Fitting an antibody Fv to a Pseudomonas DUF2845 protein

Let us begin with the surface the binder covers: several strands, a stretch of helix and the nearby loops of a DUF2845 domain-containing protein from an unclassified Pseudomonas. Our binder is an antibody Fv, made of chains VH and VL. None of these binders has been made or tested; every structure and outcome is computed.

Here is the target: MKTRLTLLGLPLLLLAGESFASLRCEKGIASEGDRMVEVQSKCGEPVSQNVIAYSKTRTGNRSVEVEVQEWVYGPRSGGMLYFLRFEGGILKRIESKRGS

And here is the starting design: VH: DVQLQESGPGLVKPSQSLSLTCSVTGYSITSGFNWNWIRQFPGNKLEWMGYIANNGLTRYNPSLKNRVSITRDTSKNQFFLKLNSVTAEDTARYYCTRYNLAFDYWGQGTLVTVSA VL: DIVMTQSQKFMSTSVGDRVSITCKASQNVQQQLAWYQQKPGQSPKLLIYSASIRYTGVPDRFTGSGSGTDFTLTINNMKSEDLADYFCQQGLYFPRTFGAGTKLELK

Computed backbone of the complex, before any changes:
Amino acid sequence: MKTRLTLLGLPLLLLAGESFASLRCEKGIASEGDRMVEVQSKCGEPVSQNVIAYSKTRTGNRSVEVEVQEWVYGPRSGGMLYFLRFEGGILKRIESKRGS
Amino acid sequence: DVQLQESGPGLVKPSQSLSLTCSVTGYSITSGFNWNWIRQFPGNKLEWMGYIANNGLTRYNPSLKNRVSITRDTSKNQFFLKLNSVTAEDTARYYCTRYNLAFDYWGQGTLVTVSA
Amino acid sequence: DIVMTQSQKFMSTSVGDRVSITCKASQNVQQQLAWYQQKPGQSPKLLIYSASIRYTGVPDRFTGSGSGTDFTLTINNMKSEDLADYFCQQGLYFPRTFGAGTKLELK
């Protein structure tokens, strides 16, 4: 599930796949904890959005499933892509990776 | 303008399979979103049946497990419902619809009656 | 499955009234709640998504409120064209589930 960081020869701080708490967008800052609708309002339509998994979670005495989506924004400077992971419609992680 | 249109036989015999087509215009079914089948029973109860996503991933309502399959023909921009082993309880109006944070575009629906 | 309960199957109202339709989820669905309007012979039409956001073209007399388990669709200044069935739907958990609907009728 985690993004693989396979970029060879890059400095440690410049390796693709860095994790961020937020992403600056044209109409605001997308932050962990934002709902999908908030991110779409701030950042516009992603270049890709896919269901990548289903996660079982316990709510009270029941096991229920929520959707895991990955949205991709970019490319930005340097060919950087930003991968936004949503679980149950809530932004949980932002990672970057150089496109290749 | 996005439009969805259901087509298929309106009468199906018990124990046979129900097959429906959704034709989509104005948006490519591979470009985004989930492409769904929802049915409405006599008495207005709505039941989500399943989807095929833009990447081809499918998900089905567990209540229909093993009877439902959803497939697509991307070259025709169509997706399909197959429901096996039907009974009179499967009599309903069947809708195809797109999910984008909610079910935002619906076809007009097609009535399917299961009767001998 | 998450059960969506619309406790009133029918509601009598008059043109110009303020009408509130309720929906209760059996578990917390956060703000992932949508409302649909369905008139006789028509498919459902999206009114409200994410609990409170009006879909494009929906008049501002329709407002949605609530989060968690308790949700309300309010129609201010009821009009004759608002006579319809109204359904809530949760979008957090699979399977997606709908309320049984509330029919608005004239007094």

Residues are numbered sequentially along each chain. Each variant is built on the working design, the best so far. At first that is the starting Fv, which cannot be placed on the target with confidence.

1. Binding with VH N54R/VL R96N is predicted to worsen. VH CDR-H2 gains a positive charge while VL CDR-L3 loses one. Neither design has a reliable placement, so contacts cannot explain the result, and we keep neither mutation.

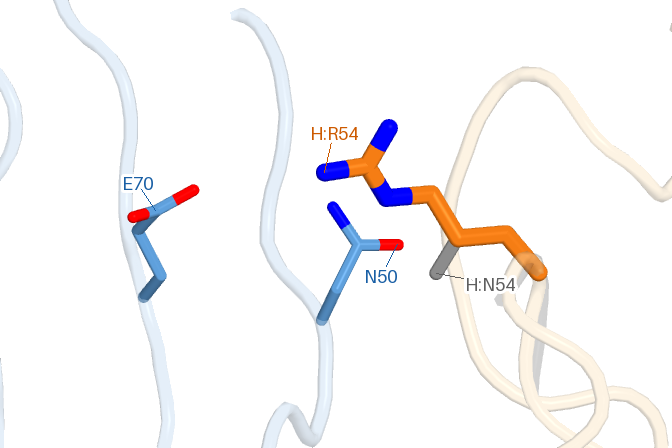
VH N54R with the old binder laid onto the new pose, the old side chain in gray, the new one in orange, and target Asn50 and Glu70 in blue. Dashes in these pictures mark polar contacts in a single prediction; a bond that most other predictions lack is treated as absent in the text.

2. It is VH N34H that we consider next, and predicted binding worsens. A small amide in CDR-H1 becomes a bulkier ring. With the docking uncertain before and after, we cannot say why that hurts. VH Asn34 stays.

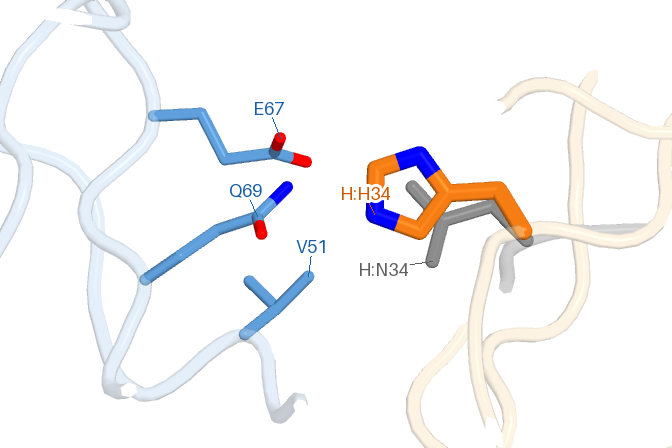
VH N34H with target Val51, Glu67 and Gln69.

3. VH Y27N/VL S50M makes modelled binding weaker. The pair removes an aromatic ring from CDR-H1 and puts a longer, nonpolar side chain in CDR-L2. No dependable interface emerges to tell us which matters, and both are dropped.

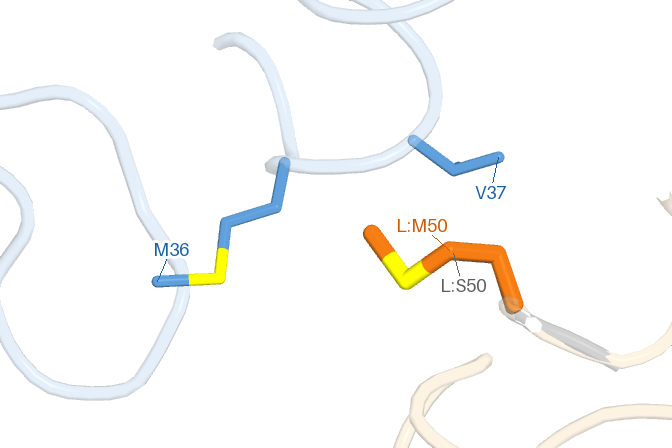
VL S50M with target Met36 and Val37, the old binder overlaid on the new pose.

4. Binding with VH R59V is expected to worsen. A long, positive side chain in CDR-H2 becomes short, branched and neutral. Charge or reach might matter here, but the placement is too uncertain to tell. We keep the arginine.

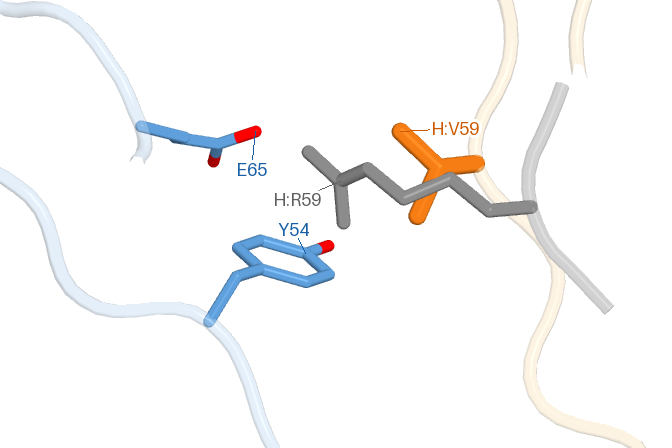
VH R59V with target Tyr54 and Glu65.

5. It is VL Q32S that comes next, and computed binding worsens. Serine keeps this CDR-L1 position polar but reaches less far than glutamine. We have no trustworthy contacts to interpret, and the glutamine remains.

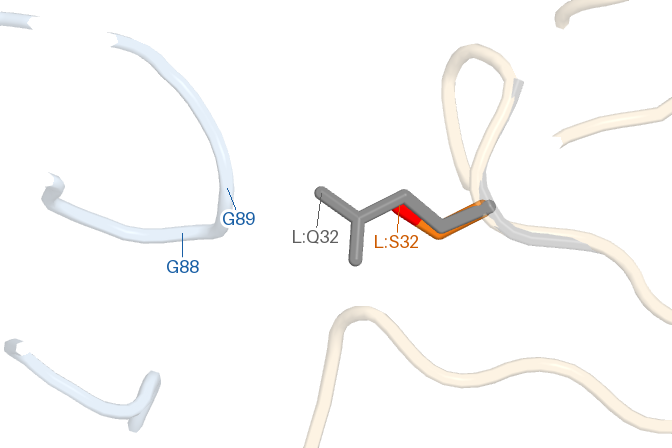
VL Q32S with target Gly88 and Gly89.

6. VL Y93K makes predicted binding weaker. CDR-L3 trades a broad aromatic face for a flexible, charged chain. That could cost packing surface, though without a settled pose this is only a guess. We set it aside.

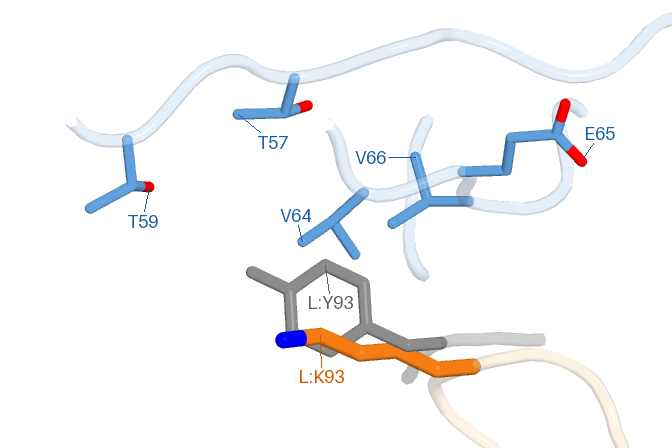
VL Y93K with target Thr57, Thr59, Val64 and Val66.

7. Binding with VH L101A is modelled to worsen. Alanine removes most of a hydrophobic side chain from CDR-H3, perhaps leaving less to bury. The docking remains unresolved, and we retain the leucine.

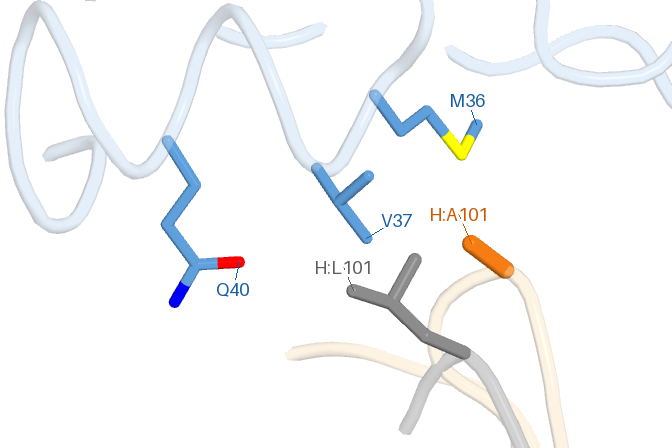
VH L101A with target Met36, Val37 and Gln40.

8. It is VL L92S/Y93F that we turn to now, and predicted binding worsens. Neighbouring CDR-L3 positions lose a hydrophobic branch and a phenolic hydroxyl. Neither can be singled out, and no reliable contacts help us. The starting Fv is still the working design.

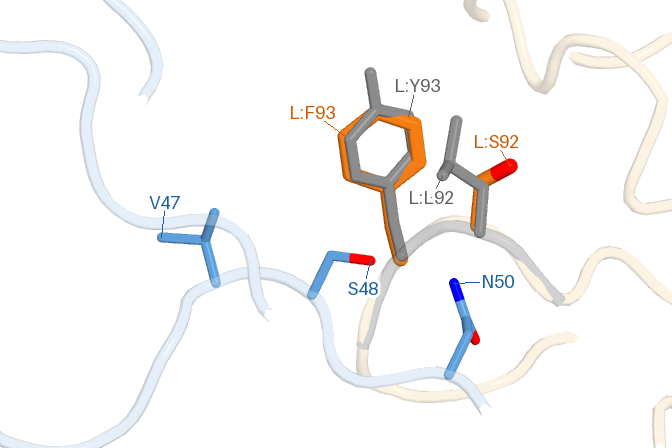
VL L92S/Y93F with target Val47, Ser48 and Asn50, the old binder overlaid on the new pose.

9. VH N55R makes predicted binding stronger. For the first time, the Fv takes up a credible position on the target. In CDR-H2, VH Arg55 lies against target Asn50 and forms a salt bridge with target Glu70. Arginine offers reach and charge that asparagine lacks, which may help settle the pose in this background. This becomes the working design.

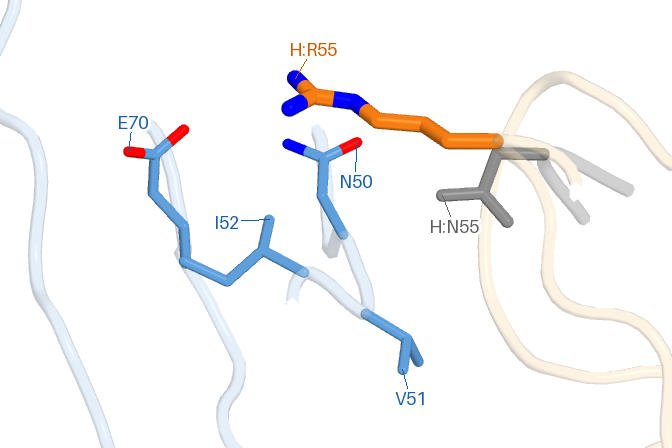
VH N55R with target Asn50, Val51, Ile52 and Glu70.

10. Binding with VL R96Y is computed to worsen. Arginine and tyrosine alike only graze target Glu67 from this CDR-L3 position, and VL Phe94 actually gains packing against target Glu65. The contacts therefore do not explain the decline, although losing a positive charge near a glutamate might contribute. VL Arg96 stays.

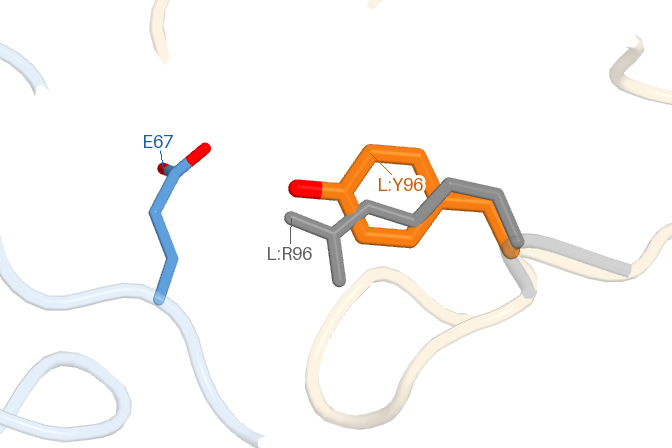
VL R96Y with target Glu67.

11. It is VH L57A/VL Q31M that we examine here, and predicted binding worsens sharply. Beforehand, VH Leu57 in CDR-H2 rests on target Ala53 and Tyr54, while VL Gln31 in CDR-L1 hydrogen-bonds to target Arg35. Afterwards, the Fv has no reliable placement. Alanine offers little packing surface, and methionine is a poor substitute for a hydrogen-bonding amide, so either could be responsible. We discard both.

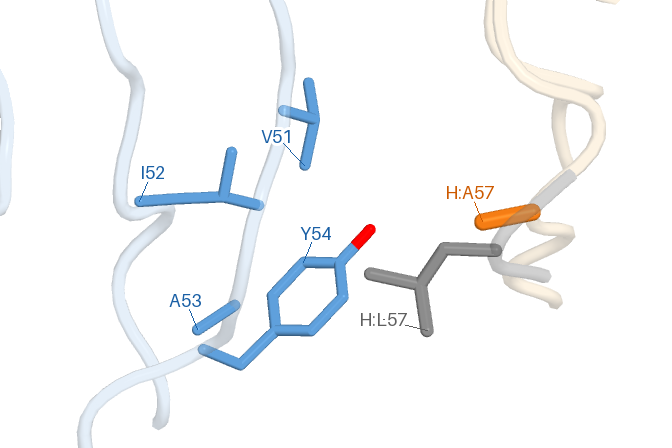
VH L57A with target Val51, Ile52, Ala53 and Tyr54.

12. VL Q30K/I53A makes modelled binding much weaker. In the working design, VL Gln30 in CDR-L1 just brushes target Gly88 and Ile90, and VL Ile53 in CDR-L2 sits against target Val37 on the helix. With the mutations, the pose becomes uncertain. Trimming that hydrophobic contact is a plausible cause, but so is the added charge. Neither goes forward.

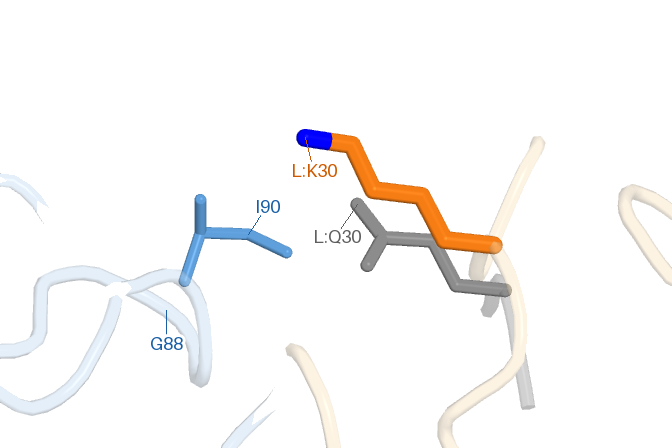
VL Q30K with target Gly88 and Ile90.

13. Binding with VH R59K is predicted to improve greatly. Notice how modest the chemical change is. Lysine keeps this CDR-H2 position's salt bridge to target Glu65 and its contact with target Tyr54. Unlike arginine, it does not also pack against that glutamate, and VL Phe94 now does so.

Perhaps the slimmer charged tip lets the two chains fit better here, while supplying a charge that valine could not. The gain comes even though VH Arg55 loses its salt bridge to target Glu70 and VH Leu57 loses contact with target Tyr54. We carry VH Lys59 forward.

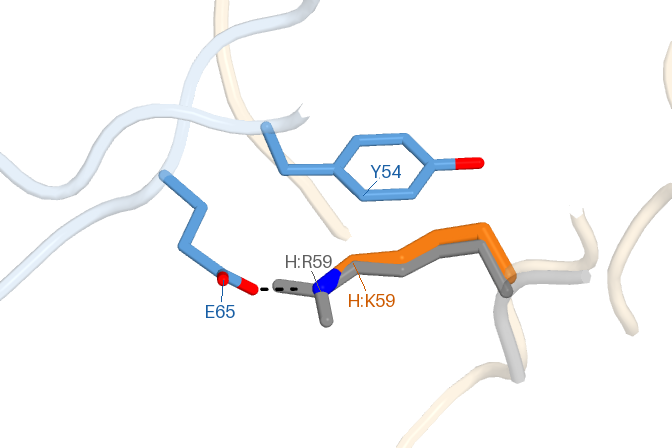
VH R59K with target Tyr54 and Glu65.

14. It is VH F33N/L57D that we take up next, and computed binding worsens greatly. In CDR-H1, VH Phe33 lies against target Gln49, whereas asparagine hydrogen-bonds to it. VH Leu57 covers target Val51 and Ile52, whereas aspartate hydrogen-bonds to target Tyr54.

Meanwhile, the backbone hydrogen bond between VH Thr58 and target Tyr54 disappears, as does the packing of VL Phe94 against target Glu65. New hydrogen bonds apparently do not repay the lost packing, perhaps because polar groups must shed water to form them. We cannot divide the blame, and both mutations are dropped.

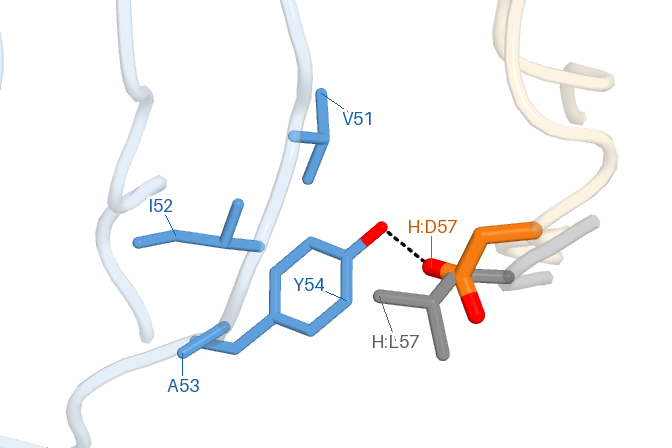
VH L57D with target Val51, Ile52, Ala53 and Tyr54.

15. VH L101F/VL Q27Y makes predicted binding stronger. In CDR-H3, VH Leu101 meets only target Met36, but phenylalanine extends to target Val37, Gln40 and Trp71 as well. A broad ring seems well suited to this largely hydrophobic patch, which fits the earlier decline with alanine.

In CDR-L1, VL Gln27 scarcely reaches target Thr59 and Arg62, while tyrosine settles against that threonine. VL Tyr93 joins it there, although VL Ser50 loses contact with target Val37. Both mutations add packing, so either or both may supply the gain. The pair enters the working design.

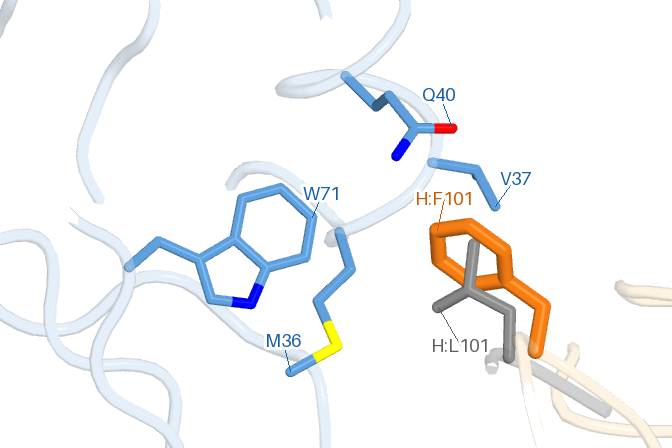
VH L101F with target Met36, Val37, Gln40 and Trp71.

16. Binding with VH N34H, now in this new background, is predicted to worsen severely. Histidine preserves the asparagine's hydrogen bond to target Glu67 and adds contact with target Val51, while VL Ser50 regains target Val37. But VH Ala53 comes away from target Val51, and the backbone hydrogen bond between VH Thr58 and target Tyr54 is lost. The larger ring may nudge CDR-H2 off the target strand. We keep VH Asn34.

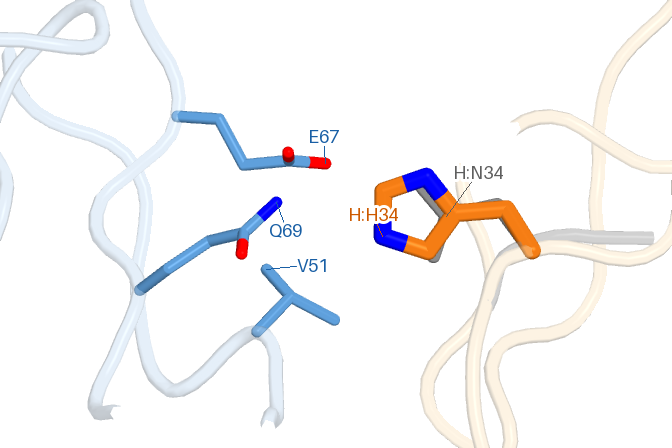
VH N34H with target Val51, Glu67 and Gln69.

17. It is VH R55N/L57M that we weigh here, and predicted binding improves. VH Arg55 both touches and hydrogen-bonds to target Asn50; the restored asparagine instead bonds to the backbone of target Val51. VH Met57 covers target Val51, Ile52 and Tyr54, just as leucine does in the working design. Across the interface, VL Tyr49 and Ser50 gain contact with target Val37.

Arginine helped earlier, but its salt bridge has since gone, so it may have become dispensable. Flexible methionine may also ease the fit. We cannot separate these effects, and we keep both mutations.

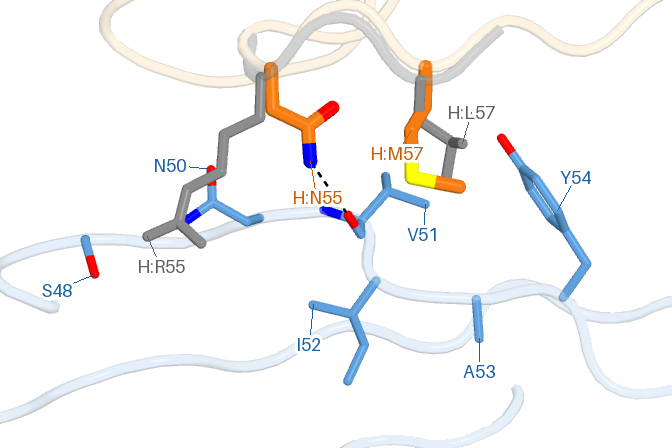
VH R55N/L57M with target Asn50, Val51, Ile52 and Tyr54.

That gives us the best design overall, with a confidently modelled interface and far better predicted binding than the start. It carries VH L57M/R59K/L101F and VL Q27Y, with VH position 55 back at its original asparagine.

Here is its sequence: VH: DVQLQESGPGLVKPSQSLSLTCSVTGYSITSGFNWNWIRQFPGNKLEWMGYIANNGMTKYNPSLKNRVSITRDTSKNQFFLKLNSVTAEDTARYYCTRYNFAFDYWGQGTLVTVSA VL: DIVMTQSQKFMSTSVGDRVSITCKASYNVQQQLAWYQQKPGQSPKLLIYSASIRYTGVPDRFTGSGSGTDFTLTINNMKSEDLADYFCQQGLYFPRTFGAGTKLELK

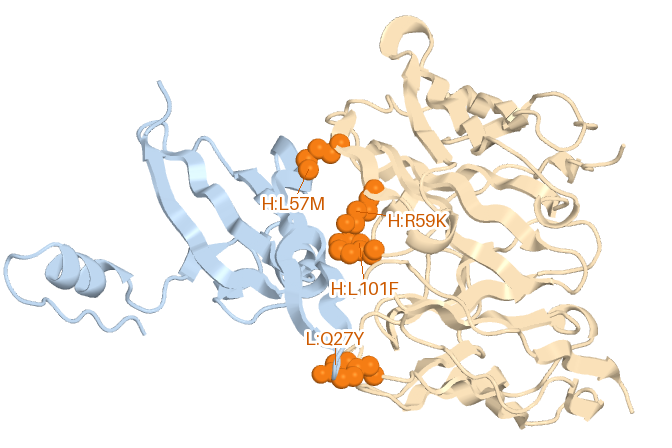
The whole final complex, with the target in pale blue, the binder in pale orange, and side chains that differ from the start as orange spheres.

So what does this target want? Along its strands, the predictions favor hydrophobic packing bordered by well-placed polar groups. The clearest single preference is lysine at VH 59, lying against target Tyr54 and pairing with target Glu65. VH 57 suits a sizeable nonpolar side chain over target Val51, Ile52 and Tyr54. Around these, VH Asn34 and Tyr51 hydrogen-bond to target Glu67, VH Asn54 and Asn55 bond to the target backbone, and VH Phe33 rests on target Gln49.

At the helix, the predictions favor an aromatic ring at VH 101, with VL Tyr49, Ser50 and Ile53 gathered around target Val37. Elsewhere, VL Leu92, Tyr93 and Phe94 provide broad side chains around target Val66, VL Tyr27 covers target Thr59, and the amides of VL Gln31 and Gln32 bond to target Arg35 and the backbone of target Gly88, respectively.

The predictions argue against histidine at VH 34, valine at VH 59, alanine at VH 101, serine at VL 32, lysine at VL 93 and tyrosine at VL 96. More tentatively, since the evidence comes from paired mutations, they discourage small or polar replacements at VH 33, VH 57 and VL 53, even where a new hydrogen bond is on offer.